Engineer: The target is a putative regulator protein, or possibly one domain of it, with this sequence: MYQSELLDAYKKAKNYVQDKQIAHDLNVNASRISEMRKGRRYISDSEAVFLAENSGIDPEIALLGCHADRNENPHIKGMWENIAKKV

The starting design is a 92-residue minibinder: SSEEILEELKSQRRILRIVYRYFRRGIVSAKDLLEYLREVIEFLKRMPRDLNREQRRYMRKIKRVIRRILRYAAKENPREAREVLEELEELD

Folding the sequences together gives this model.
């Protein structure tokens, strides 16, 4: 799941040790972070931009990755992978 | 809900513009782009018939972007681009 990778990058950038610290910054319950990692709940576009900007990640890449997670379409995932290779 | 539909449409337009920019830069192939456009059209088909004014505005914005993309994609893949355009024009 790309969403889990984005959350990991944010956690690393902030030097956090617990996912509940991410939950606090997003103003959500800690269970929401677990659901996002499993793909049971969406990271919104605004949340993806926030996480990316604070992780040194291009917000457009984060938006594409989270979009690919939501759709499970192999064409979308293929496009995301090609973009990630070039950046 | 009505707010969720609007946010989905805004998100879809946002993603489509990003993917189109990457196509213009040579990062996304015309083949992959055209297959993705079919998925976007299927998403639009799933929209309710009774959209509000702002939702309809974003529907038109998305359709406009798709038509622009198809004009460029037709230079490389004219037959497939024509087929995708026909699918778009049947959308209601």

Where does it sit?

Analyst: Its first two helices and their connecting loop cover a mostly helical site. There the target offers hydrophobic L63, L64, I76, M79 and I83, acidic D45 and E60, and polar H67, N71, N73 and H75. All structures and binding changes here are computed, not measured in a lab.

Engineer: What do the binder swaps R14I and E39D do? R14, on the first helix, forms a salt bridge with target D45; E39, on the second, hydrogen-bonds to target N73.

Analyst: Predicted affinity is lower. D39 still bonds to N73 and adds H75, but I14 only grazes D45 and L63. Losing the charge pair is the likelier cost.

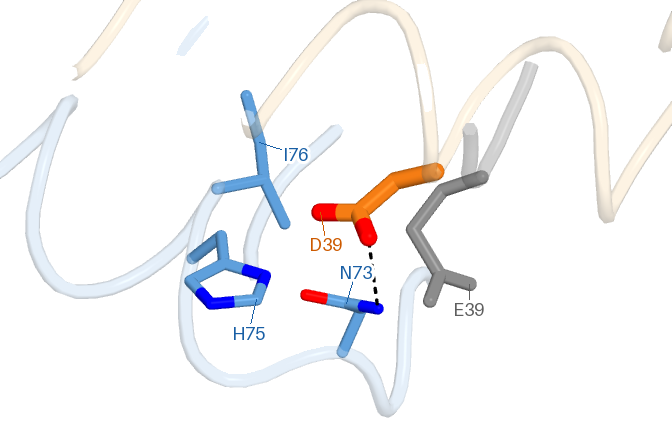
E39D near target N73, H75 and I76, with the old side chain gray, the new one orange and target residues blue. These views use one predicted model apiece and draw its polar contacts as dashes; the text follows the consensus of the predictions, so the two can differ.

Engineer: What about V19Y with E35I? V19 rests against target M79, and E35 against target H75.

Analyst: The modelled interface improves, and this becomes the baseline. Y19 spans target L64, M79 and I83, plausibly filling hydrophobic space that valine cannot. I35 stays against H75, which gains a hydrogen bond from binder D32's backbone. Either swap could contribute.

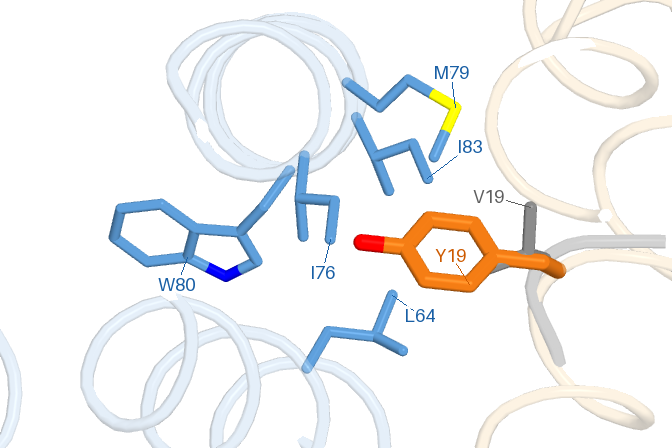
V19Y with target L64, I76, M79, W80 and I83.

Engineer: And Q12N with K31E? Q12 brushes target H67, while K31, on the second helix, has no lasting contact.

Analyst: That design is a poorer predicted binder. Both positions touch as little as before. Binder Y36 loses its hydrogen bond to H67, but the contacts don't explain why.

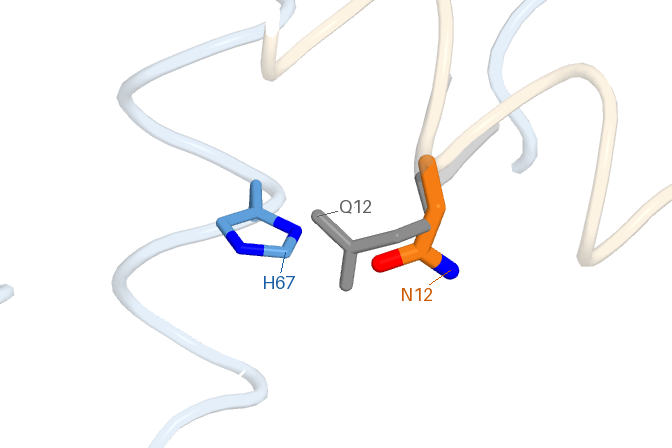
Q12N beside target H67.

Engineer: Take Y19W and Y36S. Y19 covers target L64, M79 and I83; Y36 bonds to H67 and lies against I76 and M79.

Analyst: The pair is expected to hurt. W19 shifts to H67, I76 and M79, leaving L64 and I83, while S36 only skims the target. Serine probably cannot replace the ring's bulk or reach.

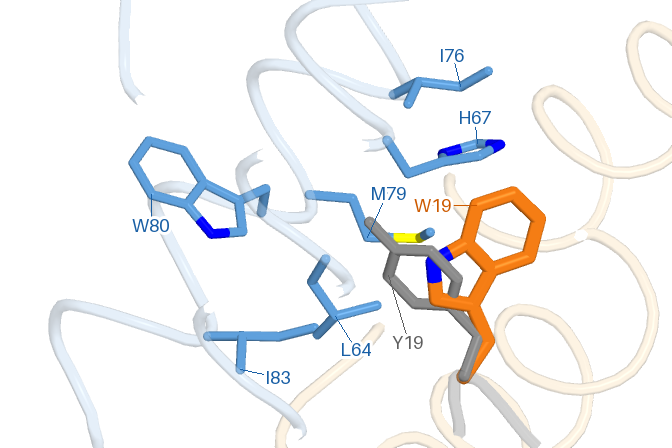
Y19W with target L64, H67, I76, M79, W80 and I83.

Engineer: How do I18K and Y36R fare? I18 nestles against target E60, L63 and L64, and Y36 against H67, I76 and M79.

Analyst: The design is far less likely to bind, by the model, which cannot place it reliably. Both swaps bring charge to largely hydrophobic surfaces, where shedding water would be costly.

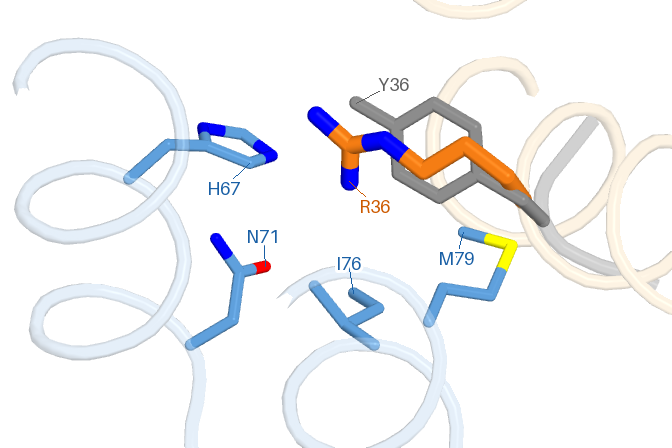
Y36R laid onto the earlier design's pose, near target H67, N71, I76 and M79.

Engineer: What happens with Q12L and R14S? Q12 grazes target H67; R14 pairs with D45 and, in this baseline, leans on L63.

Analyst: Predicted affinity is much lower. Neither new residue holds a contact, and binder Y36 lies less closely against H67. Losing arginine's charge and reach probably matters most.

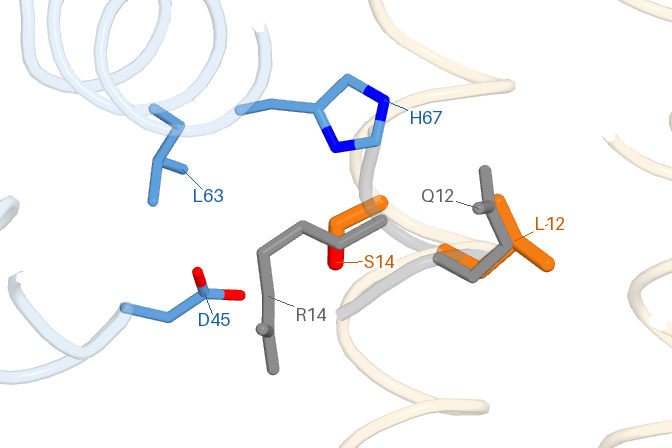
R14S and Q12L with target D45, L63 and H67.

Engineer: Consider Q12S and I35Y. Q12 has that light touch on target H67, and I35 sits against H75.

Analyst: The modelled interface is about as good as before, so the baseline stays. S12 makes no lasting contact. Y35 keeps H75 and bonds to target N73, while binder E39 loses its own N73 bond, so the changes may cancel.

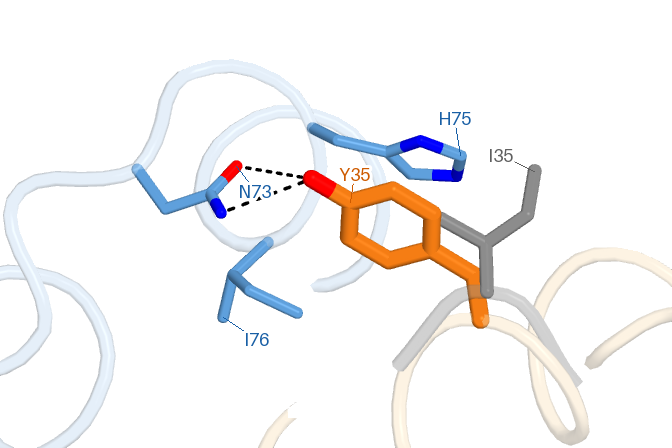
I35Y with target N73, H75 and I76.

Engineer: What of Y36Q and E39H? Y36 engages target H67, I76 and M79; E39 bonds to N73 and now touches I76.

Analyst: The modelled interface deteriorates sharply. H39 retains both partners, but Q36 keeps only I76 and M79, and binder D32 slips from target H75. Tyrosine's link to H67 looks hard to replace.

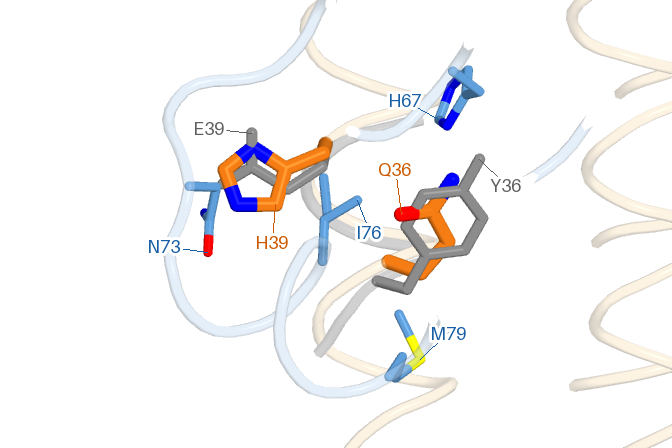
Y36Q and E39H with target H67, N73, I76 and M79.

Engineer: And R14K with I18L? R14 meets target D45 and L63, while I18 meets E60, L63 and L64.

Analyst: This is a far poorer predicted binder. K14 keeps the charge yet loses the salt bridge, and L18 loses L63. Binder Y36's bond to H67 goes too. Arginine's longer reach and isoleucine's branching may both matter.

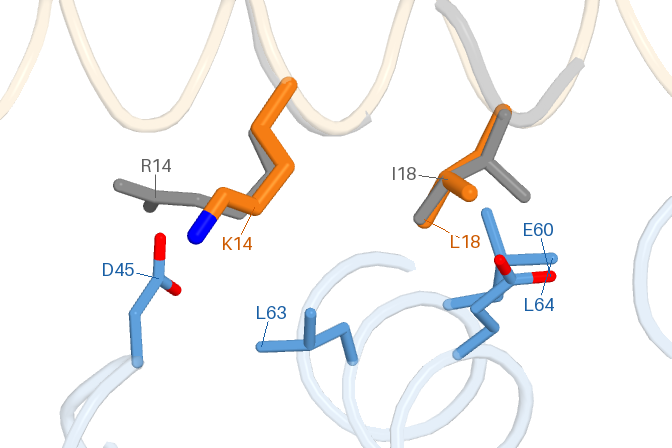
I18L and R14K with target D45, E60, L63 and L64.

Engineer: What about R14A and V28A? R14 bridges to target D45, and V28, in the binder's loop, touches target I83.

Analyst: They are expected to hurt a great deal. A14 loses contact and A28 scarcely reaches I83. Binder I27 gains a backbone bond to target K86, apparently too little to offset the missing side chains.

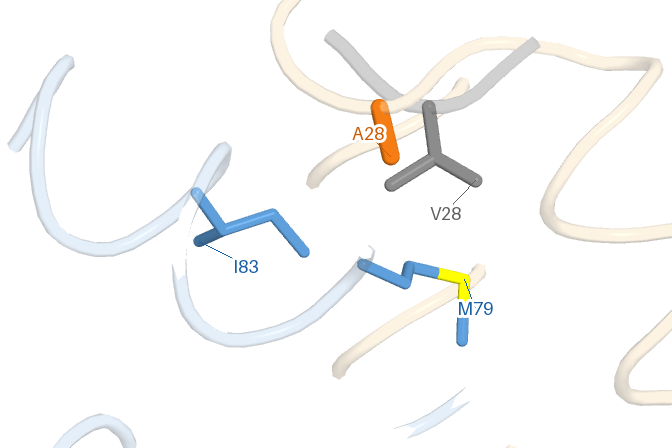
V28A near target M79 and I83.

Engineer: How about I18F and E39A? I18 lies on target E60, L63 and L64; E39 bonds to N73.

Analyst: Binding is less likely, by the model. F18 keeps the same neighbours, but binder R14 loses L63, and A39 cannot bond to N73. Ring crowding, the missing bond or both could be responsible.

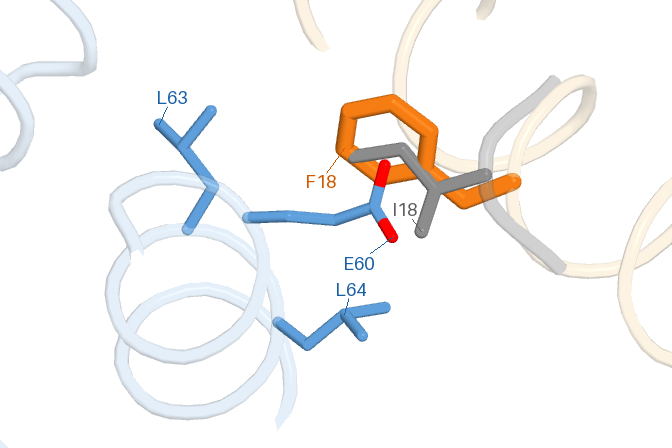
I18F against target E60, L63 and L64.

Engineer: Take I18R and V28W, replacing I18 at target E60, L63 and L64, and V28 at I83.

Analyst: Predicted affinity is far lower, with no dependable placement of the binder. Arginine may suit the leucines poorly despite nearby E60, and tryptophan may crowd the loop.

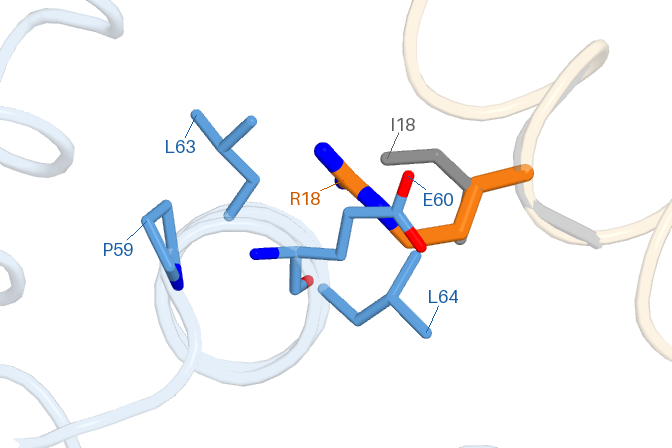
I18R laid onto the earlier design's pose, near target P59, E60, L63 and L64.

Engineer: What do Y19V and Y22F do? Y19 covers target L64, M79 and I83; Y22, also on the first helix, touches L64 and I83.

Analyst: The modelled interface deteriorates. F22 adds target I61 and V87, but V19 retreats to M79 alone and binder D32 leaves H75. That supports a role for Y19, without isolating it.

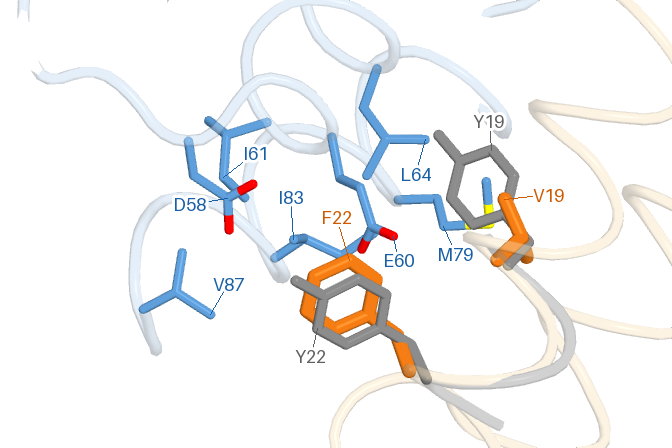
Y22F and Y19V with target D58, E60, I61, L64, M79, I83 and V87.

Engineer: And I18L with R21Y? I18 touches target E60, L63 and L64, and R21, a helical turn along, forms a salt bridge with E60.

Analyst: They make a poorer predicted binder. L18 again misses L63, and uncharged Y21 holds no contact. The lost packing and charge pair may both count.

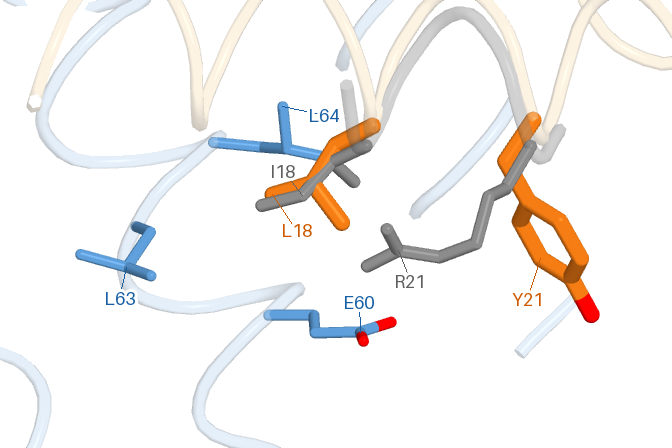
I18L and R21Y with target E60, L63 and L64.

Engineer: What about I15H and L33V? I15 sits against target L63, L64 and H67; L33, on the second helix, brushes M79.

Analyst: The design is much less likely to bind, by the model. H15 keeps those neighbours and even bonds to L63's backbone, while V33 loses contact. A polar ring probably suits the leucines badly, though L33V could also disturb the binder's own packing.

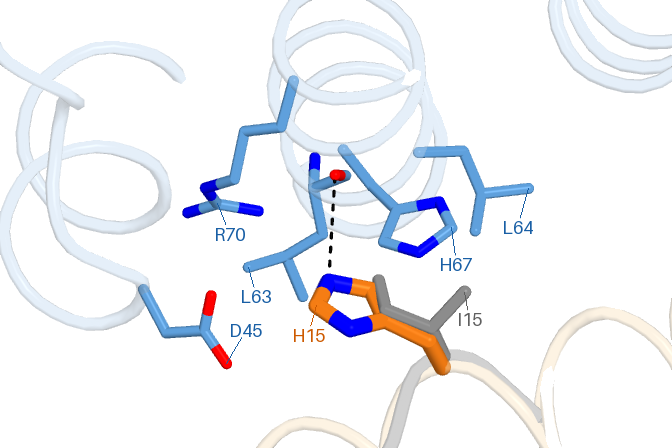
I15H with target D45, L63, L64, H67 and R70.

Engineer: How do Q12W and R21K fare? Q12 grazes target H67, and R21 pairs with E60.

Analyst: Predicted affinity is higher, making this the baseline. W12 lies against target H67 and N71, while K21 preserves the salt bridge. The broad indole ring plausibly covers surface that smaller residues miss, though the swaps aren't separated.

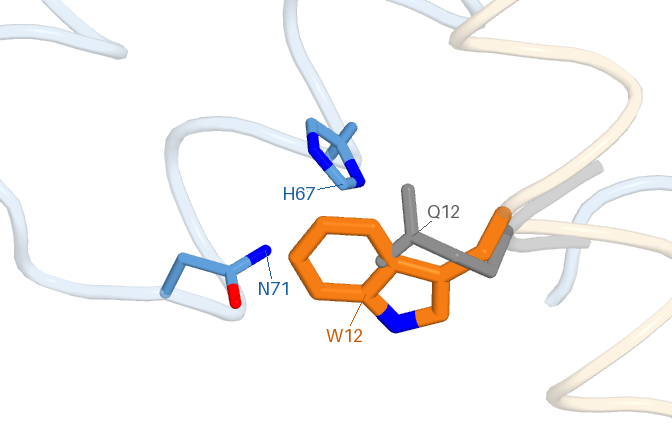
Q12W beside target H67 and N71.

Engineer: Which design is best overall?

Analyst: That one, carrying Q12W, V19Y, R21K and E35I. It is a far better predicted binder than the start, with a confidently modelled interface. Its sequence is: SSEEILEELKSWRRILRIYYKYFRRGIVSAKDLLIYLREVIEFLKRMPRDLNREQRRYMRKIKRVIRRILRYAAKENPREAREVLEELEELD

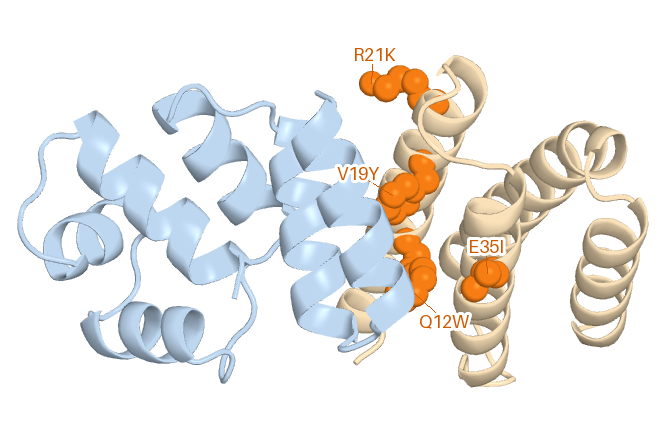
The final complex, with the target pale blue, the binder pale orange and side chains differing from the start as orange spheres.

Engineer: So what does this target want?

Analyst: With the caution that every swap comes paired, the predictions favor a hydrophobic centre with charged edges. Binder I15 and I18 cover target L63 and L64, Y19 spans L64, M79 and I83, and Y22 and V28 meet I83. Binder Y36 supplies a ring for I76 and M79 and a hydrogen bond for H67.

Around these, they favor arginine at binder position 14 for target D45, a positive residue at 21 for E60, and a large aromatic at 12 for H67 and N71. Position 35 accepts isoleucine or tyrosine against H75, and E39 offers N73 a hydrogen bond.

They disfavor charged or polar replacements at 15 and 18, reshaping I18 even to leucine, replacing R14 even with lysine, and giving up either tyrosine at 19 or 36.